Redesigning a minibinder against a HEAT repeat protein

The target is a HEAT repeat-containing protein from Achromobacter sp. MFA1 R4.

Target sequence: MANLYTKSEIERLLGSTDRSVVADALLNLCFNSDDPEWILDKCIQAIKDGGDDEIKGLAITCIGHVARMHKRIDRNRVMPILDRELDNPVLSGRAQDALDDIDQFVE

Starting minibinder: YNLKVLLRRLRRYKEELENGEISEYSKIFVLGFAETVLEVLEEYGEEFDPKEVEEVVEAAEEVKKLIQ

Predicted starting complex, target first:
Amino acid sequence: MANLYTKSEIERLLGSTDRSVVADALLNLCFNSDDPEWILDKCIQAIKDGGDDEIKGLAITCIGHVARMHKRIDRNRVMPILDRELDNPVLSGRAQDALDDIDQFVE
Amino acid sequence: YNLKVLLRRLRRYKEELENGEISEYSKIFVLGFAETVLEVLEEYGEEFDPKEVEEVVEAAEEVKKLIQ
Repeated sequence: MANLYTKSEIERLLGSTDRSVVADALLNLCFNSDDPEWILDKCIQAIKDGGDDEIKGLAITCIGHVARMHKRIDRNRVMPILDRELDNPVLSGRAQDALDDIDQFVE
Repeated sequence: YNLKVLLRRLRRYKEELENGEISEYSKIFVLGFAETVLEVLEEYGEEFDPKEVEEVVEAAEEVKKLIQ
């Protein structure tokens, strides 16, 4: 996690079949990138492609982190995703937290 | 900012940390949230009720302590 990776390296790691590799890559992009549009793009991909609720949950939580850190977020991109996950009993709490972060911290 | 919403979130995190219900990956995000709250109150705390600020600060510090 202390290592810095290029966007291309992160994208390769996100394609891994090893769940811990994917999780580590998500944390790396979320905390080490200063490109919020790219972060959102990768989080949305992980939520749409993932069958793994842990990975989806991390990606949802990362959306909340983007909202807190950048105070701006493309609502048209994230709201349909978060609203859908409110219907997922495993992920609804994390989806609500991300929605609260958007409401609380985004202009 | 709505300090009551922030306080409720921090108190839930404290409970989850005490019960072992937060993954190691999630702890990093929880710590970040607590630190953001403290930064907000450092910059804007005088705009709020001092008693409410104290409650939120205490909750955020408890969350940080449980992680570290």

Every structure and outcome here is computed rather than measured, with each effect judged by comparing how a prediction model scores the interfaces.

The first round changes the binder's asparagine 2 to phenylalanine, leucine 6 to isoleucine and serine 26 to threonine, and the result is predicted to bind far worse. Phe2 packs against the target's Gln104 but loses the backbone hydrogen bond Asn2 made there. Ile6 only grazes Gln104, and both it and the binder's Tyr1 lose the target's Phe105. A looser hold on this patch may explain the drop.

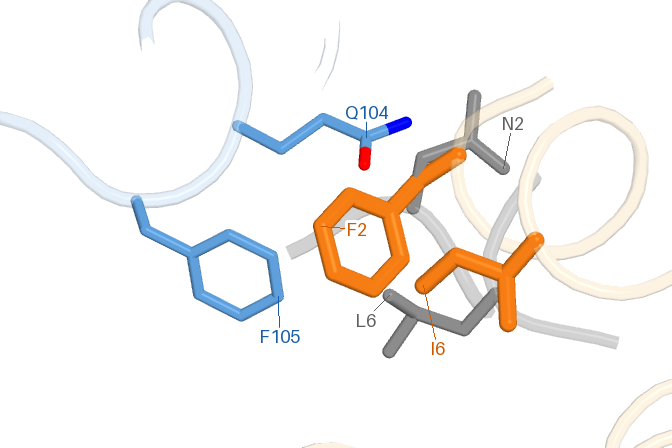
Asparagine 2 to phenylalanine and leucine 6 to isoleucine beside Gln104 and Phe105, with old side chains gray, new ones orange and target residues blue. These views use one predicted model apiece and draw its polar contacts as dashes; the text counts only contacts that most of the models share.

Round two returns to the starting design with asparagine 2 to glycine, arginine 12 to valine, tyrosine 13 to phenylalanine and phenylalanine 33 to arginine. It underperforms badly in silico, with no reliable pose. Valine cannot keep Arg12's salt bridge to the target's Asp97, and Arg33 would put a positive charge where a ring lay against the target's Arg68 and Phe105.

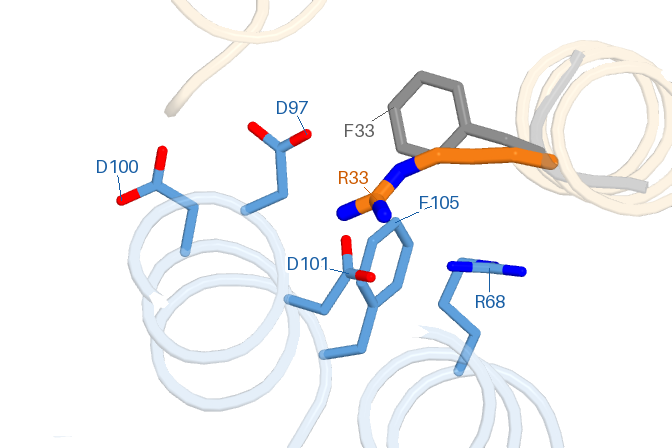
Phenylalanine 33 to arginine, overlaid on the earlier pose near the target's Arg68 and Phe105.

Changing phenylalanine 29 to methionine and phenylalanine 33 to leucine, both in the second helix, gives a design far inferior by the score. Met29 keeps much of the old ring's site around the target's Leu27, Cys30, Phe31, Thr61 and Cys62 and adds Leu58, but loses His65. Leu33 keeps Arg68 but loses Phe105. New hydrogen bonds elsewhere apparently do not make up for the lost rings.

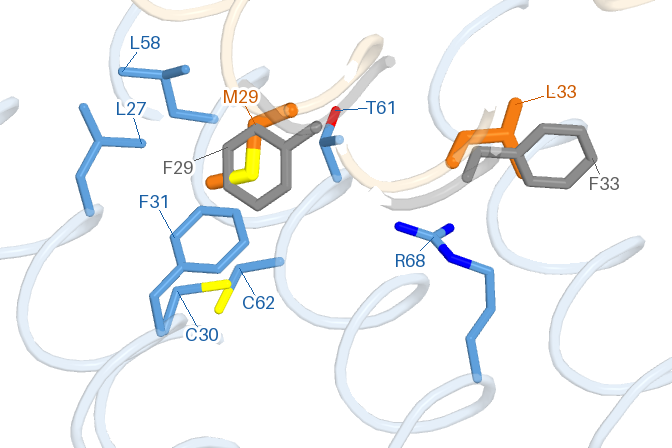
Phenylalanine 29 to methionine and phenylalanine 33 to leucine, with the target's Leu27, Phe31 and Arg68.

Next, in the first helix, come arginine 9 to tryptophan and arginine 12 to alanine. Predicted binding is much worse, and the model cannot place the binder with confidence. Arg9 paired with the target's Asp97 and Asp101, and Arg12 with Asp97, so this acidic patch probably needs positive partners.

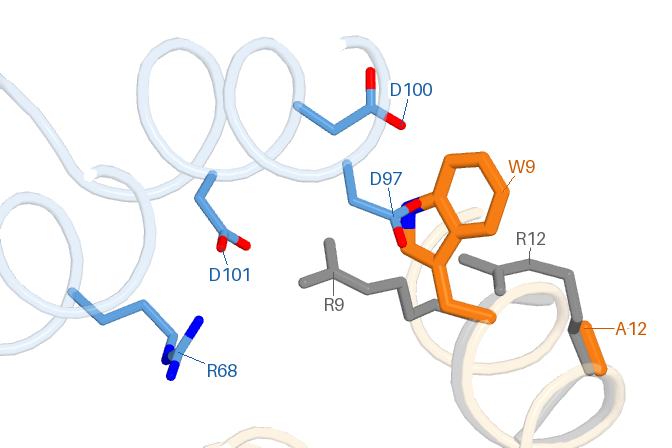
Arginine 9 to tryptophan and arginine 12 to alanine, overlaid on the earlier pose by the target's Asp97 and Asp101.

With valine 5 to lysine and glycine 32 to alanine, the binder outperforms the starting design in silico. Val5 only brushed the target's Gln104, whereas Lys5 forms a salt bridge with Asp100. Alanine's methyl group reaches the target's Phe31, and alanine also suits a helix better than glycine. Either change could account for the gain, which comes although Arg9 loses its bridge to Asp97 in this model. Both carry forward into the best design so far.

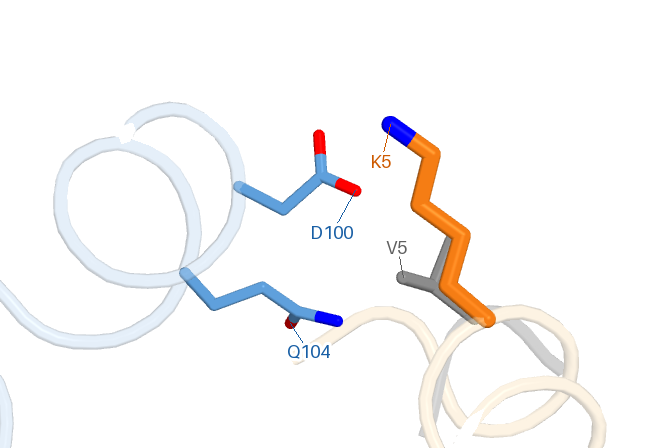
Valine 5 to lysine, near the target's Asp100 and Gln104.

Round six changes lysine 5, arginine 9, arginine 12 and phenylalanine 33 all to leucine, and is predicted to bind far worse. The salt bridges to the target's Asp97, Asp100 and Asp101 vanish. The binder shifts to a different pose, with the leucines against the target's Phe31, His65, Arg68, Met69 and Phe105, packing that seems a poor substitute for the charge pairs.

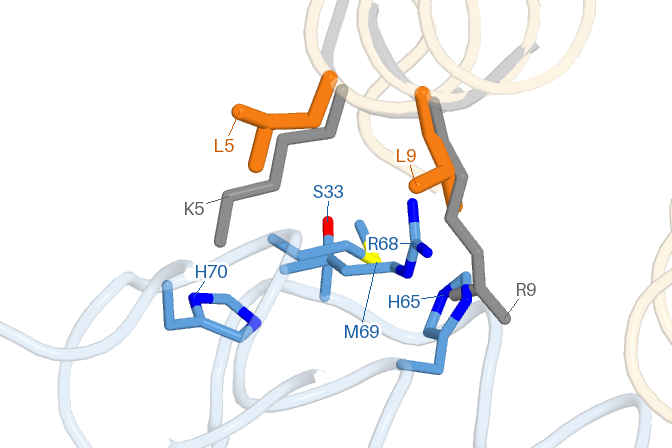
Arginine 9 and lysine 5 to leucine near the target's His65, Arg68 and Met69, with the old binder overlaid on the new pose.

Leucine 6 to alanine, serine 23 to alanine, isoleucine 28 to threonine and phenylalanine 29 to isoleucine together underperform by a wide margin in silico. Ala6 no longer reaches the target's Gln104 or Phe105, Thr28 loses Leu27, and Ile29 loses Cys30, Cys62 and His65. The smaller side chains probably leave both ends of the interface underpacked.

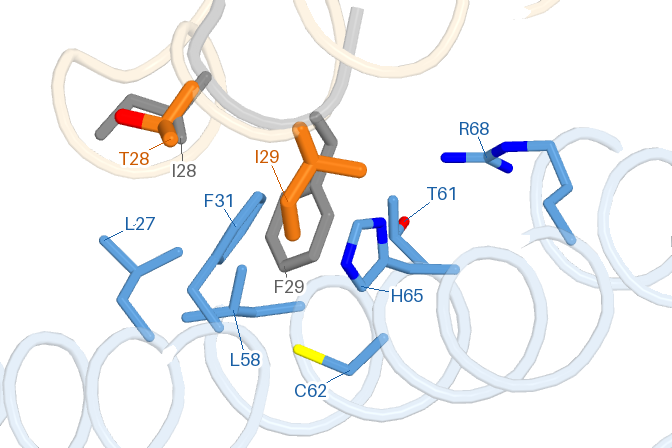
Phenylalanine 29 to isoleucine and isoleucine 28 to threonine, facing the target's Leu27, Phe31 and Thr61.

Round eight tries serine 23 to threonine, glutamate 24 to arginine and phenylalanine 29 to leucine. It is about level with the best design so far by the score, and is not kept. Leu29 gives up the target's Cys30, gains Leu58 and holds the rest of the site, including His65, so an aromatic ring seems not to be essential here. The binder's Arg24 only skims the target's Asp24, which loses its hydrogen bond to the binder's Tyr25.

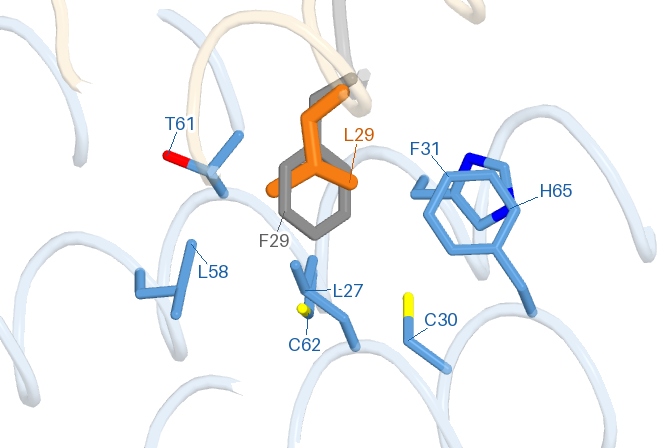
Phenylalanine 29 to leucine, among the target's Leu27, Phe31, Leu58 and His65.

Glutamate 24 to arginine returns, now with tyrosine 25 to histidine and isoleucine 28 to valine, and this design is predicted to bind better. Arg24 now forms a salt bridge with the target's Asp24. His25 drops tyrosine's hydrogen bond to the target's Ser20 backbone but keeps the one to Asp24, and Val28 still packs on Leu27 and Phe31. The binder's Ser23 also gains a hydrogen bond to the target's Glu54. The smaller neighbors may let this end settle closer, though no change is tested alone. All three join the best design so far.

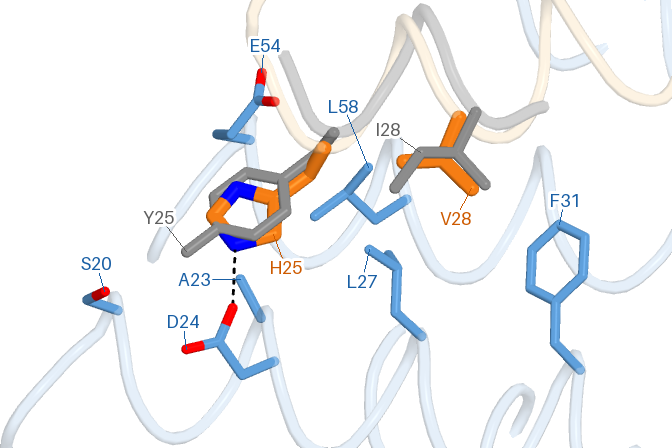
Tyrosine 25 to histidine and isoleucine 28 to valine, by the target's Asp24, Leu27 and Phe31.

Arginine 12 to glutamate, valine 28 to alanine and phenylalanine 29 to glutamate leave the binder far inferior by the score. No dependable pose emerges. In the old one, Glu12 would face the like charge of the target's Asp97, and Glu29 would bury a charge in a largely nonpolar site.

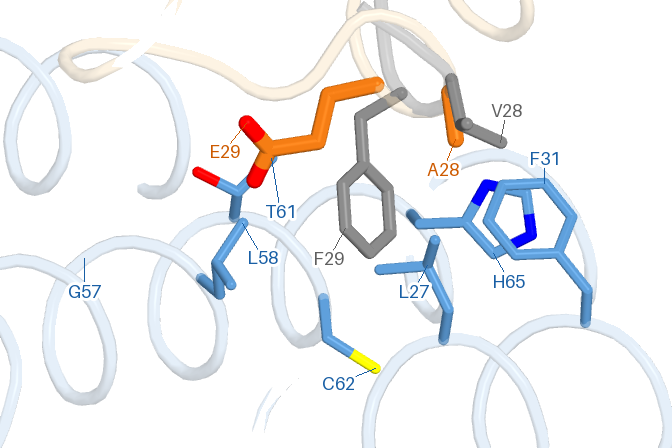
Phenylalanine 29 to glutamate and valine 28 to alanine, overlaid on the earlier pose by the target's Leu27, Phe31 and Leu58.

Round eleven combines lysine 5 to threonine, arginine 9 to glutamine, histidine 25 to arginine and phenylalanine 29 to glutamine. It is expected to bind much worse, and its placement is uncertain. Neutral Thr5 and Gln9 cannot form salt bridges with the target's aspartates, and Gln29 is likely too polar for the surface around Leu27 and Leu58.

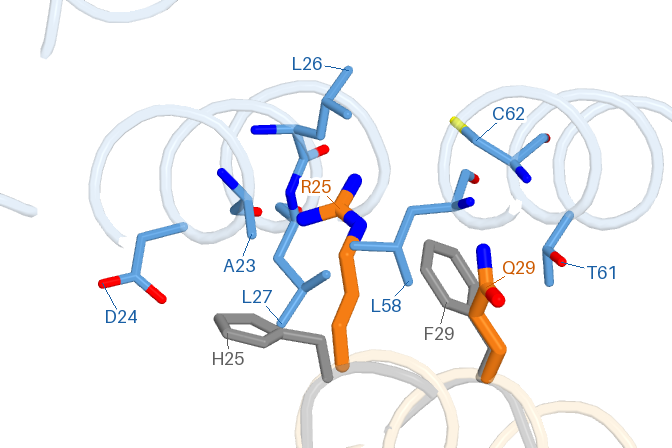
Phenylalanine 29 to glutamine and histidine 25 to arginine, overlaid on the earlier pose by the target's Asp24, Leu27 and Leu58.

Phenylalanine 29 to tyrosine with alanine 32 to histidine underperforms in silico. Tyr29 keeps the old ring's contacts, and His32 adds a hydrogen bond to the target's His65. Farther along, however, the binder's Thr36 loses the target's Arg68 and Met69, and Leu6 loses Phe105. The added bulk may be propping the helices off the target.

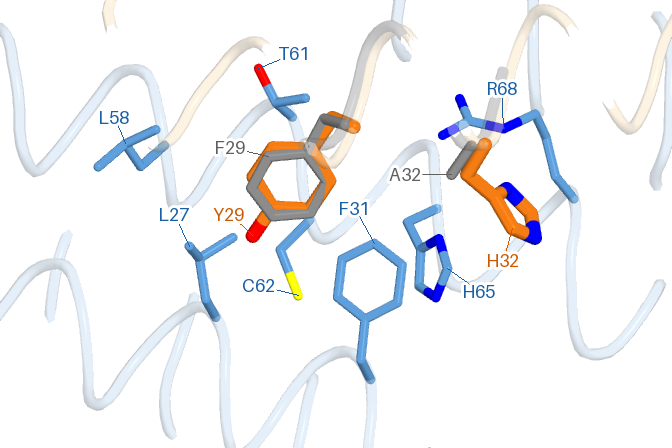
Phenylalanine 29 to tyrosine and alanine 32 to histidine, near the target's Phe31 and His65.

Changing the binder's threonine 36 to aspartate and glutamate 54 to arginine leaves predicted binding about the same, and the pair is set aside. Asp36 trades packing on the target's Arg68, Met69 and Phe105 for a salt bridge with Arg68, apparently an even exchange. Position 54, in the third helix, has no lasting contact either way.

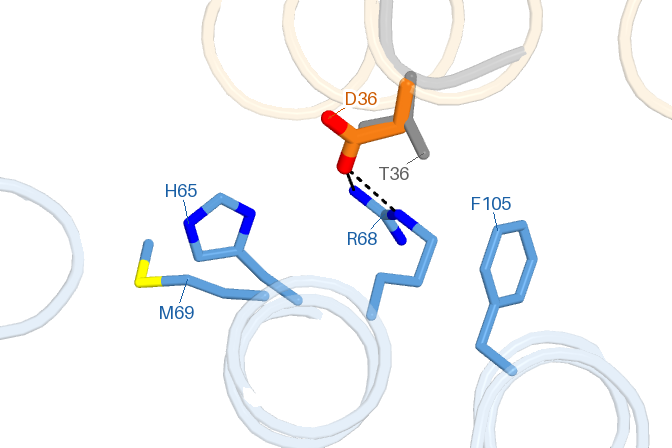
Threonine 36 to aspartate, beside the target's Arg68, Met69 and Phe105.

Asparagine 2 to aspartate, arginine 12 to asparagine and phenylalanine 33 to leucine make a design that is inferior by the score. Asp2 keeps the backbone hydrogen bond with the target's Gln104, and Leu33 still meets Arg68. But Asn12 loses the bridge to Asp97, and the binder's Leu6 slips off Gln104 and Phe105, suggesting a loosened first helix.

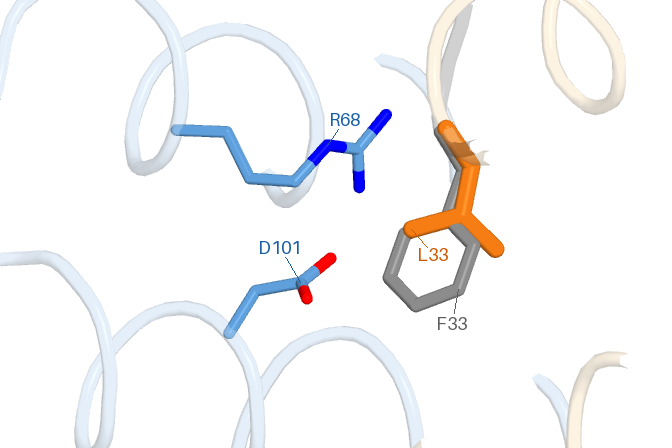
Phenylalanine 33 to leucine, near the target's Arg68 and Asp101.

Round fifteen brings arginine 9 to glutamate, arginine 12 to tyrosine and phenylalanine 29 to leucine. The binder is predicted to bind far worse and has no convincing pose. Since Leu29 was tolerated in round eight, suspicion falls on the lost arginines, with Glu9 likely repelled by the target's Asp97 and Asp101.

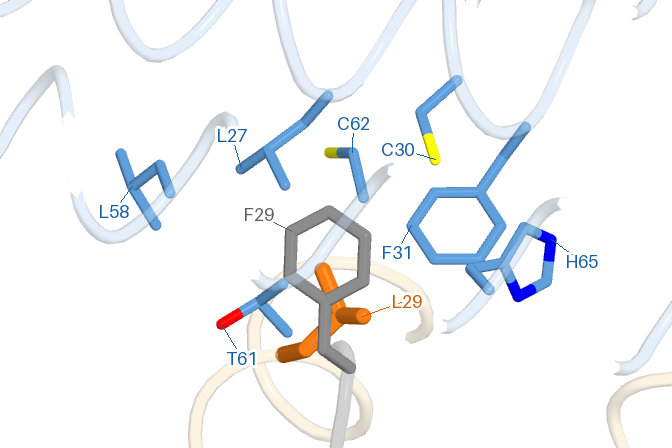
Phenylalanine 29 to leucine, with the target's Leu27, Phe31, Leu58 and His65.

After asparagine 2 to tyrosine, histidine 25 to asparagine and phenylalanine 33 to arginine, the design underperforms heavily in silico. The pose is too uncertain to read contacts from. Asn25 offers less surface than histidine to the target's Leu27 and Leu58, and Arg33 would again confront the target's Arg68.

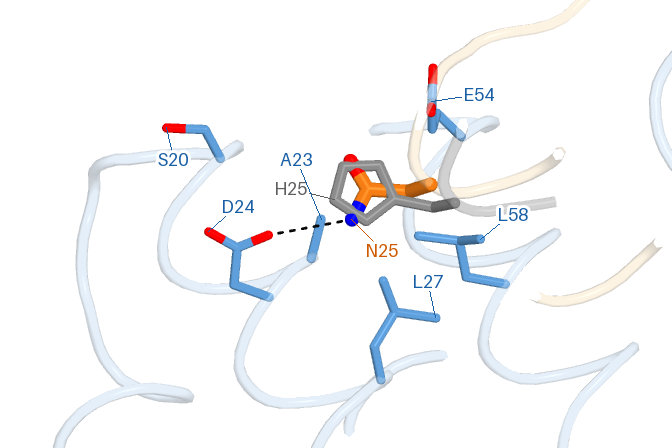
Histidine 25 to asparagine, near the target's Asp24, Leu27 and Leu58.

Arginine 9 to glycine plus threonine 36 to arginine is far inferior by the score, again without a trustworthy pose. Glycine removes the salt bridges to the target's Asp97 and Asp101 and may weaken the helix, while Arg36 would bring like charge up to the target's Arg68.

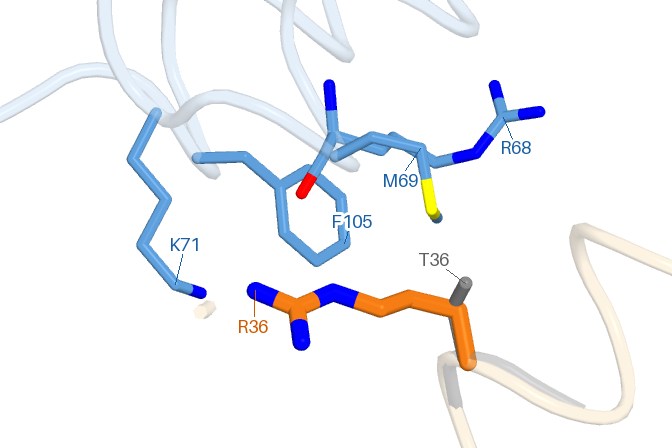
Threonine 36 to arginine, overlaid on the earlier pose by the target's Arg68 and Phe105.

Round eighteen changes leucine 6 to phenylalanine, threonine 36 to aspartate, phenylalanine 48 to tyrosine and glutamate 54 to arginine. It is predicted to bind better, and all four are kept. As in round thirteen, Asp36 bridges to the target's Arg68 and the binder's Val40 reaches Phe105. Asp36 and Arg54 made little difference then, which points to Phe6 or Tyr48. Phe6 is likelier, since it sets a larger ring against the target's Gln104 and Phe105, while Tyr48 has no stable target contact.

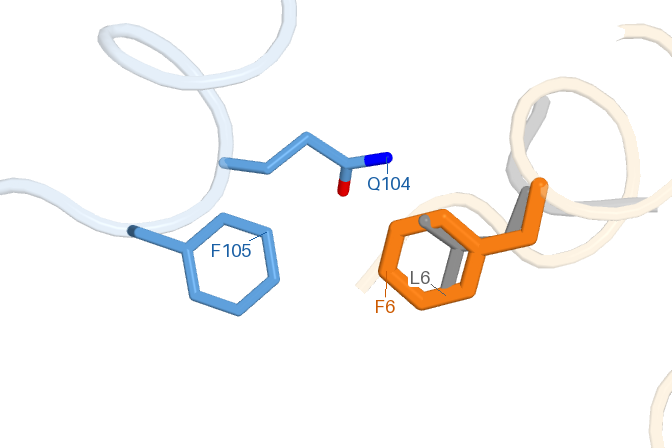
Leucine 6 to phenylalanine, against the target's Gln104 and Phe105.

This design is the best overall, with a confidently modelled interface, and is predicted to bind far better than the start.

Final minibinder: YNLKKFLRRLRRYKEELENGEISRHSKVFVLAFAEDVLEVLEEYGEEYDPKEVREVVEAAEEVKKLIQ

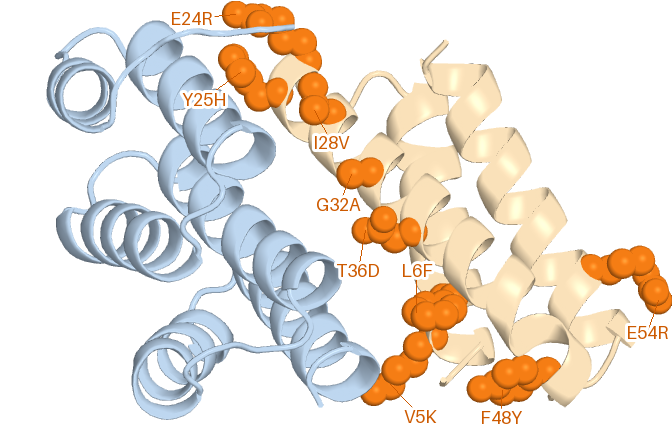
The final complex, with the target pale blue, the binder pale orange and side chains that differ from the start as orange spheres.

The predictions favor positive side chains at binder positions 5, 9 and 12, facing the target's Asp97, Asp100 and Asp101. Every design that replaces Arg9 or Arg12 fares worse, though always alongside other changes. Next door, the target's Gln104 and Phe105 appear to suit a large nonpolar residue at position 6, with phenylalanine in the best design.

On the second helix, the predictions favor phenylalanine, or possibly leucine, at 29 to fill the site between the target's Leu27 and His65, with compact valine at 28 and alanine at 32 against Phe31. Arginine at 24 and histidine at 25 suit the target's Asp24. Its Arg68 is best met by phenylalanine at 33, with aspartate or threonine at 36.

The changes to avoid, as far as these combined tests show, are neutral or acidic residues facing the aspartates, polar residues at 29, extra bulk around 29 and 32, and arginine at 33 or 36.